# Fitting a nanobody to a helix-turn-helix regulator

How do you grip a surface where charged and greasy side chains sit side by side? Our target, a helix-turn-helix transcriptional regulator from Priestia, offers arginine, glutamate and lysine alongside isoleucine and phenylalanine. A binder must satisfy the charges while covering the hydrocarbon.

The target sequence: MMNKTKKLYSYKRNEKLIQARKGRELTQKQTAAIFGTSRQYICQIERGERRPGPEFAEKLAKFFAMSVQDLR

The starting nanobody: QVQLQESGGGLVQPGGSLRLSCAASGRTFRTTFMGWFRQAPGKGREFVASILGRNGRTDYTDSVKGRFTISRDNAKNTMYLQMNNLKPEDTATYYCARLDREDDDDDGPVELHWGQGTQVTVSS

Here is the predicted structure of the unmutated complex.
């Protein structure tokens, strides 16, 4: 228990992704439906709690005109 | 219920053109998103182009910018993908997708509709 816990980190929200989604007038649920995943997973990615895997990051990057580095 | 009917696929030589159509029939709602996706053998389905239902904003994946044009004819409930300067790497099954807006509470069902796909093959 000597290392930092996740409560000691402030997860960095992915504001670029959030703004890209909102600019397309899509909810998290609609975005999840488009990619065949859960709303919870989209929410976690946006909050910085999860990183998408390489394949999903590429799909998101192509859809939202972002770099893969912006998503990972 | 919305039904999507795709047409316009085929075999073309490199540099050729095709126009895909996606006609919507049945009960229609305010459409939030209409788009084209494609899937090559052994690969996942990937985004190609989209058009927003309310303001008409178009978006394209980088590999098709300048070559593909998405458009719609609201009177015919039909979306189009004009594909010019086709390349072998454009070979795929092309799917149209439509996301209709419901009276959304966040817990309501999302009605994403897909066509059955149309094959585009670009080969010498």
């Amino acid at each position: 228990m000597m290392n930092k816990t996740k409560k000691l980190y402030s997860y960095k929200r992915n504001e670029k992704l959030i703004q890209a989604r909102k600019g397309r007038e899509l909810t998290q649920k609609q975005t999840a439906a488009i990619f065949g995943t859960s709303r919870q997973y989209i929410c976690q990615i946006e909050r910085g709690e999860r990183r998408p895997g390489p394949e999903f990051a590429e799909k998101l990057a192509k859809f939202f005109a972002m770099s893969v580095q912006d998503l990972r | 219920q919305v039904q999507l009917q795709e047409s316009g696929g085929g075999l073309v030589q490199p540099g050729g053109s095709l126009r895909l159509s996606c006609a919507a029939s049945g009960r229609t709602f305010r459409t939030t998103f209409m788009g084209w996706f494609r899937q090559a053998p052994g690969k996942g389905r990937e985004f190609v182009a989209s058009i927003l239902g309310r303001n008409g904003r178009t978006d394209y994946t980088d590999s098709v910018k300048g070559r593909f044009t998405i458009s719609r004819d609201n009177a015919k409930n039909t979306m189009y993908l004009q594909m010019n300067n086709l390349k072998p790497e454009d070979t795929a099954t092309y799917y149209c997708a439509r996301l209709d807006r419901e009276d959304d509470d966040d817990d309501g069902p999302v009605e994403l509709h897909w066509g059955q796909g149309t094959q585009v093959t670009v080969s010498s």

Numbering is sequential along each chain, with no antibody scheme. Every structure and binding change here comes from a computer model, and none is measured.

At the start, the binder's CDR2 loop meets target Arg24, while CDR3 runs along target Lys29, Gln30, Ala33 and Ile34. Binder Phe33 and Phe47 rest on target Phe63, and binder Glu46 pairs with target Lys62. All replacements are in the binder, each variant is built on the running best, and I label target residues as such.

## 1. T31I, T32V and R101L

At first look, T31I, T32V and R101L seem to help predicted binding greatly. In CDR1, Thr32 grazes target Gln30, whereas Val32 also brushes target Leu26, and Ile31 stays clear of the target. In CDR3, Leu101 just reaches target Gln30, where arginine had no lasting contact. Extra hydrocarbon may suit this patch, though we cannot divide the credit. All three carry forward.

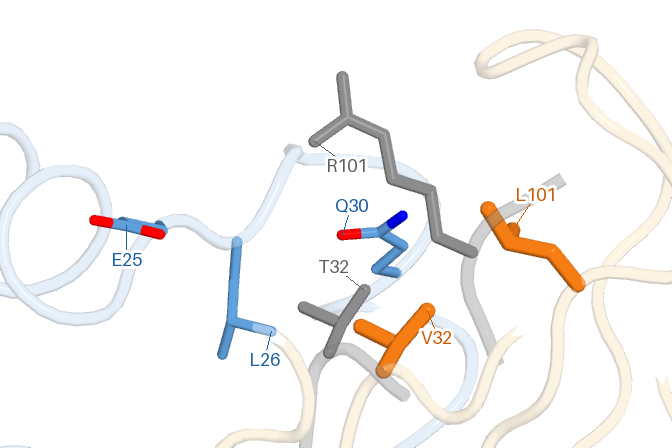
T32V and R101L near target Glu25, Leu26 and Gln30, with old side chains gray, new ones orange and target residues blue. Here and below, any dashes link polar atoms that lie close in one sampled model; the description keeps to bonds found in a majority of the models.

## 2. R57S and D107H

With R57S and D107H, the binder is predicted to hold the target far less firmly. Arg57 in CDR2 had hydrogen-bonded to the backbone of target Gly23, and Asp107 had a backbone hydrogen bond with target Lys29. Serine may be too short to stand in, but the model finds no reliable arrangement to inspect.

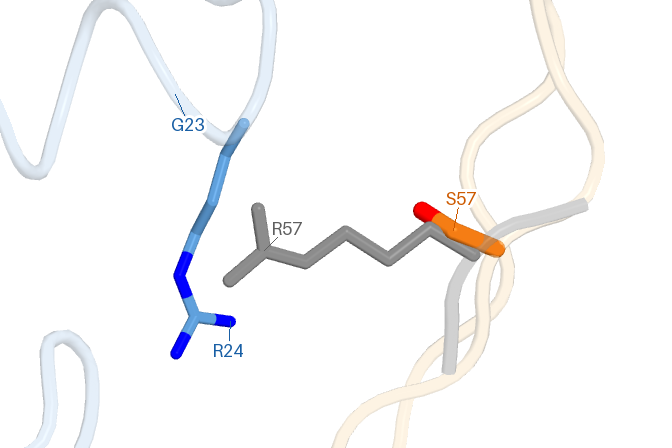
R57S beside target Gly23 and Arg24.

## 3. L52W, R54E and G108D

The binder bearing L52W, R54E and G108D is expected to engage far less tightly than the running best. It docks nowhere convincingly. Tryptophan may crowd target Arg24, where Leu52 rested, and Glu54 could repel target Glu25. Aspartate might also strain Gly108's backbone hydrogen bond with target Lys29.

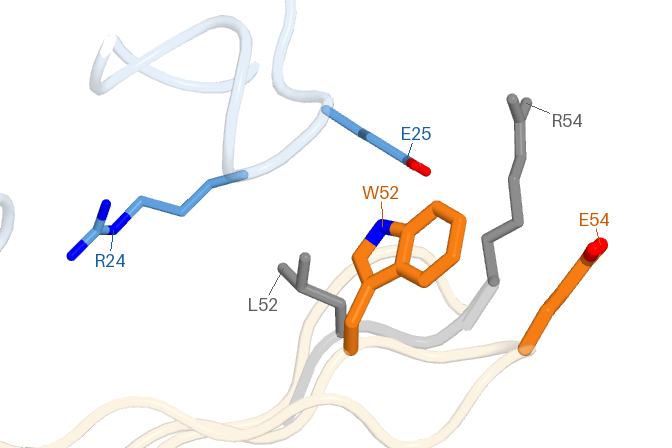
L52W and R54E, laid onto the earlier design's pose, with target Arg24 and Glu25.

## 4. V32I and D103G

The model places V32I with D103G above the running best. Ile32 brushes target Leu26 and Gln30 just as valine did, and position 103 in CDR3 stays off the target. Leu52 gains contact with target Glu25, but the contacts hardly explain the improvement. We keep both replacements.

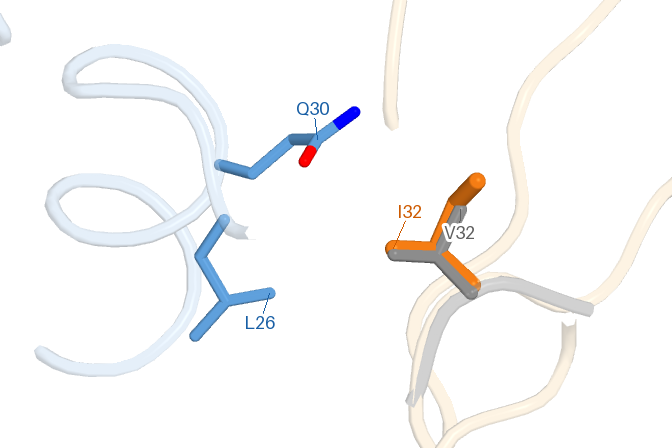
V32I near target Leu26 and Gln30.

## 5. D59S and G108Q

Predicted binding by the D59S, G108Q variant trails that of the running best. Asp59 in CDR2 had lain against target Arg24 in a salt bridge, while serine offers only a neutral hydrogen bond. Gln108 also gives up the backbone bond to target Lys29. Either loss could account for the drop.

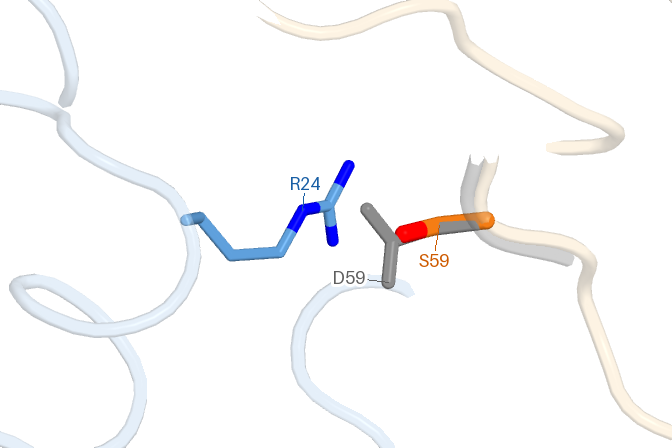
D59S facing target Arg24.

## 6. L52I and D107G

What L52I and D107G do, basically, is leave predicted binding about where it was. Ile52 stays on target Arg24 and swaps target Glu25 for Leu26. Gly107 loses the backbone bond to target Lys29, and Ser50 its bond to target Arg24, so these seem dispensable or compensated. The running best stands.

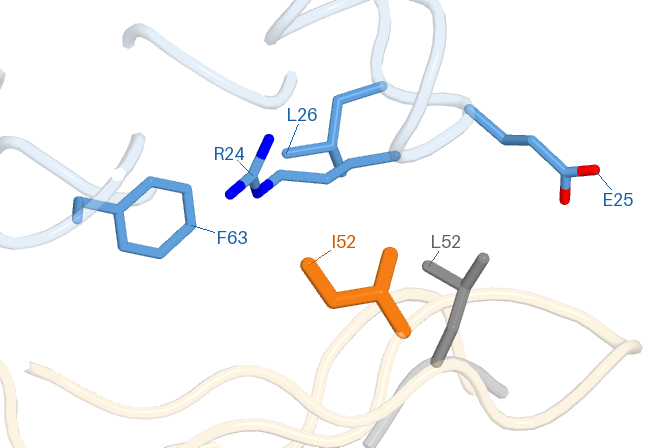
L52I among target Arg24, Glu25, Leu26 and Phe63.

## 7. I32V, D107S and G108T

A quick look at I32V, D107S and G108T suggests they hurt modelled binding. Val32 settles against target Gln30, and Thr108 preserves the backbone bond to target Lys29. However, Ser107 drifts off that lysine and Leu99 leaves target Ile34. Both losses also occur in variant 6, so they are an incomplete explanation.

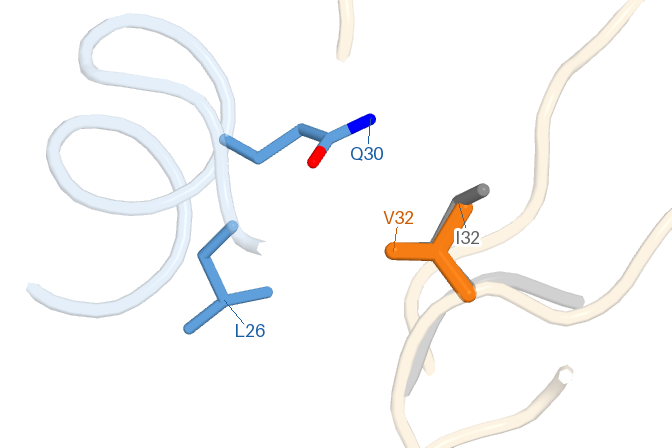
I32V near target Leu26 and Gln30.

## 8. N55G and L99T

With N55G and L99T, the computed hold is far weaker, and no trustworthy complex emerges. Glycine cannot supply a side chain for the hydrogen bond Asn55 made with target Glu25. Threonine, shorter and more polar, probably covers target Gln30 and Ile34 less well than Leu99 does.

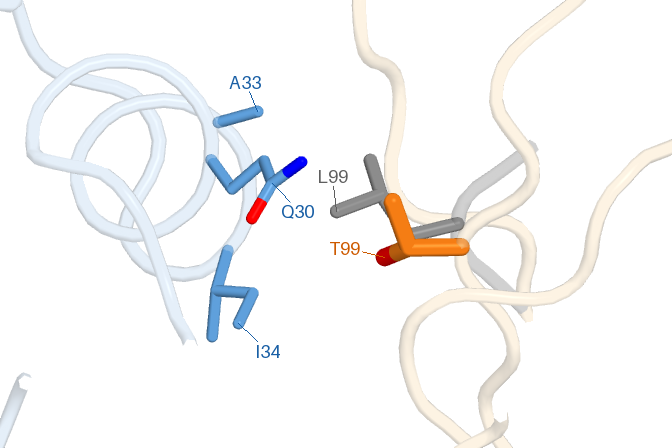
L99T beside target Gln30, Ala33 and Ile34.

## 9. I32N and R54H

The binder bearing I32N and R54H engages far less tightly in the prediction. His54 reduces arginine's salt bridge with target Glu25 to a hydrogen bond. Asn32 still grazes target Leu26 and Gln30, and now target Glu25 too, but it puts a polar amide where hydrocarbon sat. Both changes plausibly cost something.

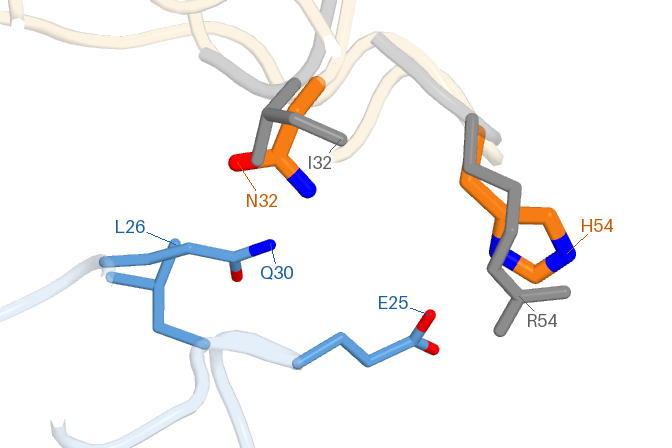
I32N and R54H with target Glu25, Leu26 and Gln30.

## 10. I31T, I32T and G103D

The calculation puts I31T, I32T and G103D far below the running best. Thr32 loses the light touch on target Leu26, Leu99 slips off target Ile34, and positions 31 and 103 remain out of contact. Notice that this is the starting design plus R101L, so that leucine alone cannot deliver our gains.

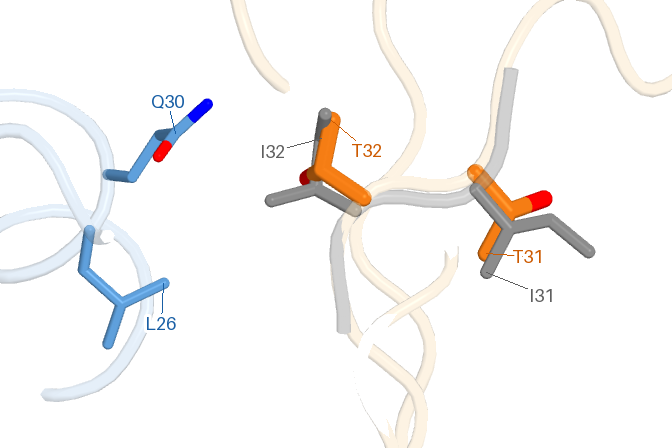
I32T and I31T near target Leu26 and Gln30.

## 11. F33V, P109Q and V110E

Modelled binding by the F33V, P109Q, V110E variant falls far behind, with no dependable docking. Phe33 in CDR1 had spanned target Ile34 and Phe63, which valine is probably too small to do. Pro109 and Val110 only skimmed the helix around target Lys29, though replacing them could reshape CDR3.

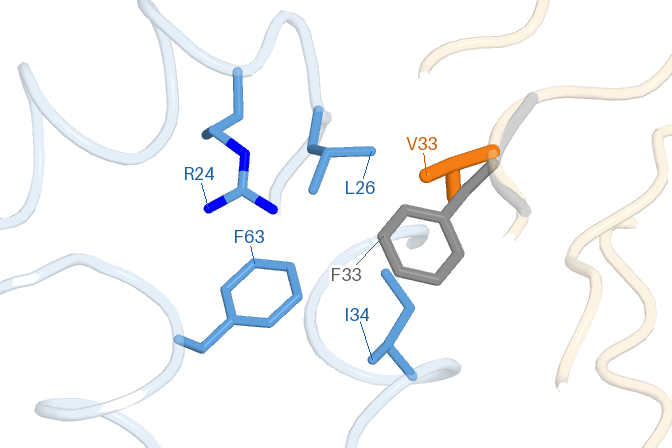
F33V, laid onto the earlier design's pose, with target Arg24, Leu26, Ile34 and Phe63.

## 12. L52I and D106S

In essence, L52I and D106S leave expected binding unchanged. Ile52 again lies on target Arg24 and Leu26, while Ser106 gives up aspartate's faint touch on target Gln30. Two level results now suggest that isoleucine is an acceptable substitute at 52. We keep the running best.

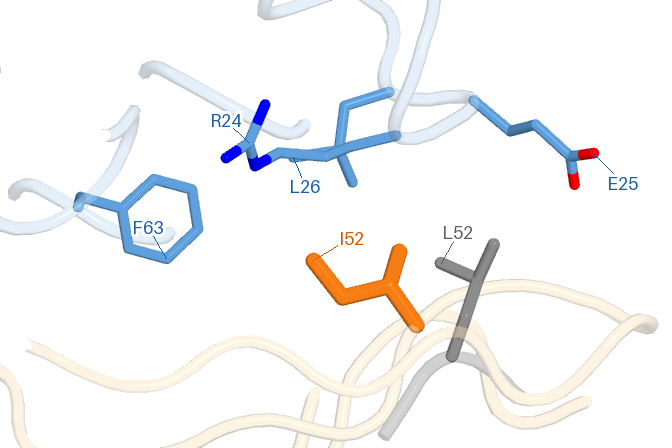
L52I with target Arg24, Glu25, Leu26 and Phe63.

## 13. L52S, G108Y and P109R

On a quick pass, L52S, G108Y and P109R seem to hurt predicted binding badly. No credible complex forms, so we can only infer why. Serine offers little surface to target Arg24 and Glu25, where leucine lay. Tyrosine brings bulk beside target Lys29, and arginine brings a like charge.

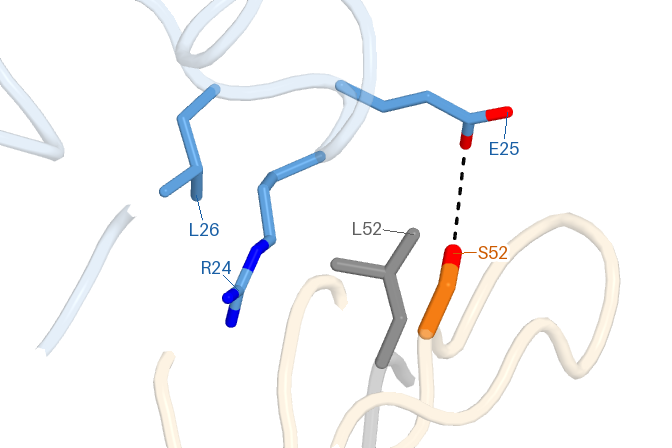
L52S near target Arg24, Glu25 and Leu26.

## 14. F33L, R57K and D59R

With F33L, R57K and D59R, the modelled grip is far looser. Leu33 loses target Ile34 and only grazes target Phe63, while Lys57 drops the bond to target Gly23. Arg59 turns a salt bridge with target Arg24 into a meeting of positive charges, a likely penalty.

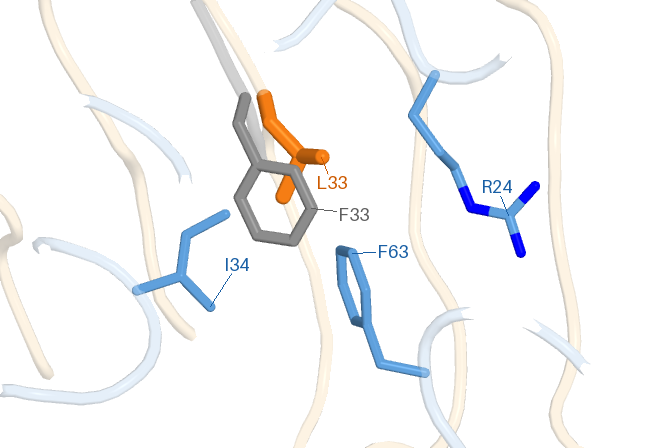
F33L among target Arg24, Ile34 and Phe63.

## 15. S50Y, R54G and V110K

The binder bearing S50Y, R54G and V110K is predicted to engage less tightly than the running best. Tyr50 keeps serine's hydrogen bond to target Arg24, and also rests on target Phe63 and bonds to its backbone. But Gly54 forfeits the salt bridge with target Glu25, and Lys110 sits near target Lys29. Those charge changes may outweigh the added contacts.

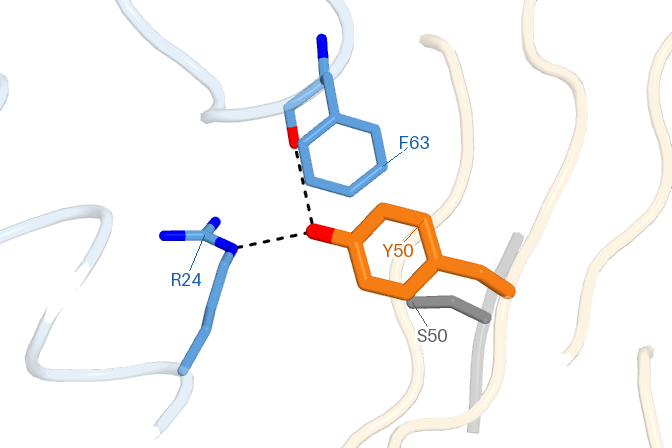
S50Y with target Arg24 and Phe63.

## 16. S50V and L112F

The prediction for S50V with L112F lands far below the running best. Val50 cannot make serine's hydrogen bond to target Arg24, though variants 6 and 12 lose that bond without harm. Phe112 in CDR3 keeps leucine's contact with target Ile34 and adds target Ala33. The contacts leave so large a drop unexplained.

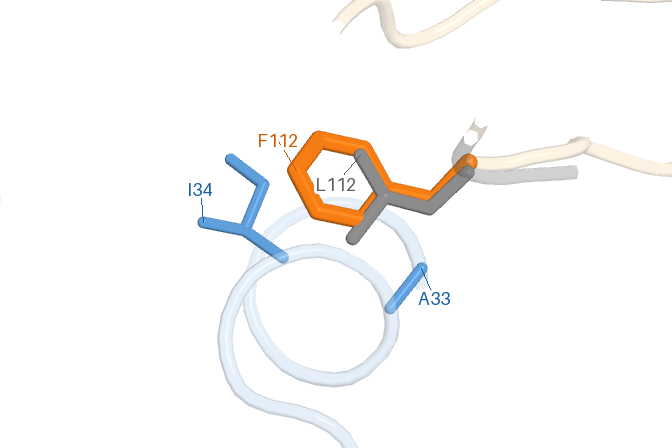
L112F against target Ala33 and Ile34.

## 17. I32Y and F33L

Computed binding by the I32Y, F33L variant lags far behind the running best. Tyr32 reaches further than isoleucine, lying across target Glu25, Leu26 and Gln30 and bonding to the glutamate's backbone. Meanwhile Leu33 loses target Phe63 and scarcely meets target Ile34. The missing ring is a reasonable suspect, although tyrosine could be too bulky.

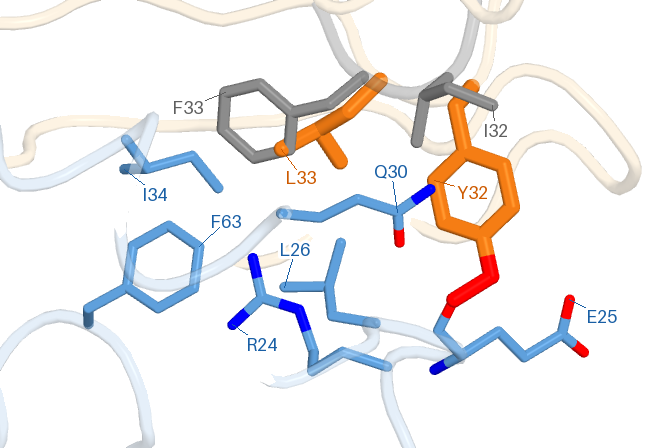
I32Y and F33L with target Arg24, Glu25, Leu26, Gln30, Ile34 and Phe63.

## 18. I32V and L52T

What I32V and L52T do is boost predicted binding. Val32 sits against target Gln30, which isoleucine only brushed. Thr52 stays on target Arg24 and adds a hydrogen bond to its backbone, while Ser50 and Asn55 lose their bonds to the target. Threonine's pairing of a methyl with a hydroxyl may suit this spot, though it is never tested alone. Both replacements carry forward.

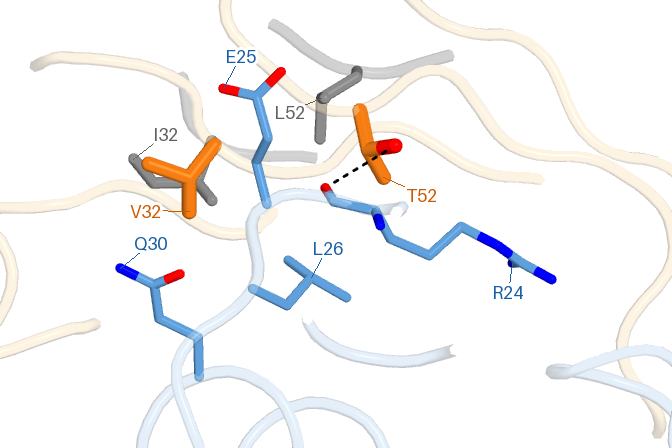
L52T and I32V with target Arg24, Glu25, Leu26 and Gln30.

## 19. G53N and R57Y

At a glance, G53N and R57Y seem to hurt modelled binding severely. Tyr57 abandons arginine's contacts with target Gly23 and Arg24, and both new CDR2 residues merely graze target Glu25. The binder appears to shift, with Phe33 leaving target Ile34 and Glu46 losing its salt bridge to target Lys62.

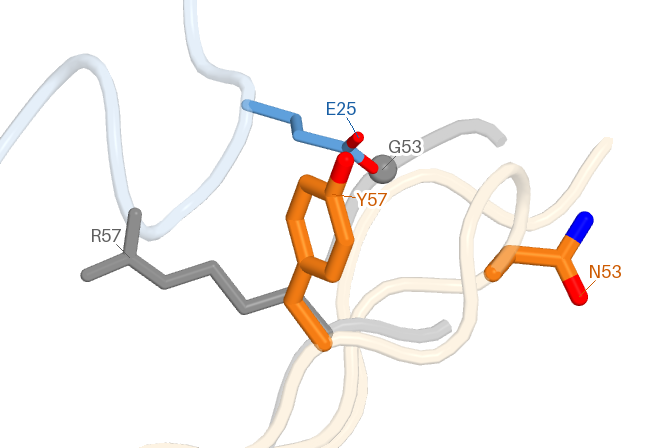
R57Y and G53N near target Glu25, with the old binder laid onto the new pose.

## What this target wants

The best design overall is variant 18, which carries T31I, T32V, L52T, R101L and D103G. Its predicted binding is far better than the starting design's, and the model is confident of its interface.

Its sequence: QVQLQESGGGLVQPGGSLRLSCAASGRTFRIVFMGWFRQAPGKGREFVASITGRNGRTDYTDSVKGRFTISRDNAKNTMYLQMNNLKPEDTATYYCARLDLEGDDDDGPVELHWGQGTQVTVSS

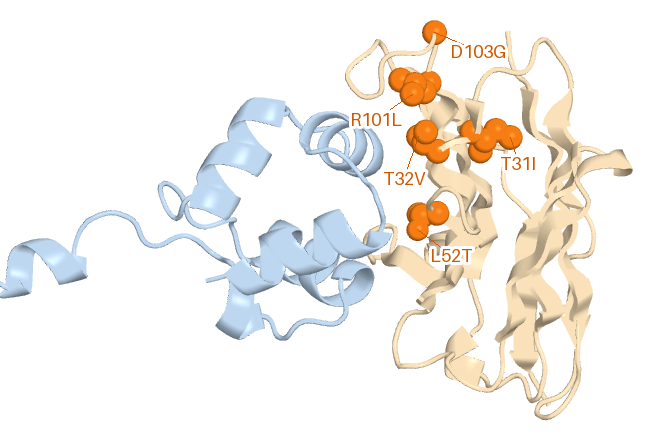
The final complex, with the target pale blue, the binder pale orange and side chains that differ from the start as orange spheres.

Since replacements always come in groups, these preferences are inferences. The predictions favor hydrophobic cover for target Ile34 and Phe63, supplied by Phe33, Phe47, Leu99 and Leu112. They favor valine or isoleucine at 32, beside target Leu26 and Gln30.

Around target Arg24, they favor the opposite charge of Asp59 and a medium-sized, branched residue at 52, with threonine in the best design. Arg57 belongs here too, reaching the backbone of target Gly23 despite the neighboring positive charge. Arg54 stays beside target Glu25, Glu46 pairs with target Lys62, and Gly108 makes a backbone bond with target Lys29.

The predictions discourage shrinking Phe33 or Leu99, making position 32 polar, replacing Gly108, and removing or reversing the charges in CDR2. They also caution against adding bulk just to gain contacts: aromatic rings at 32, 50 and 112 each touch more of the target, yet each belongs to a variant predicted to bind worse.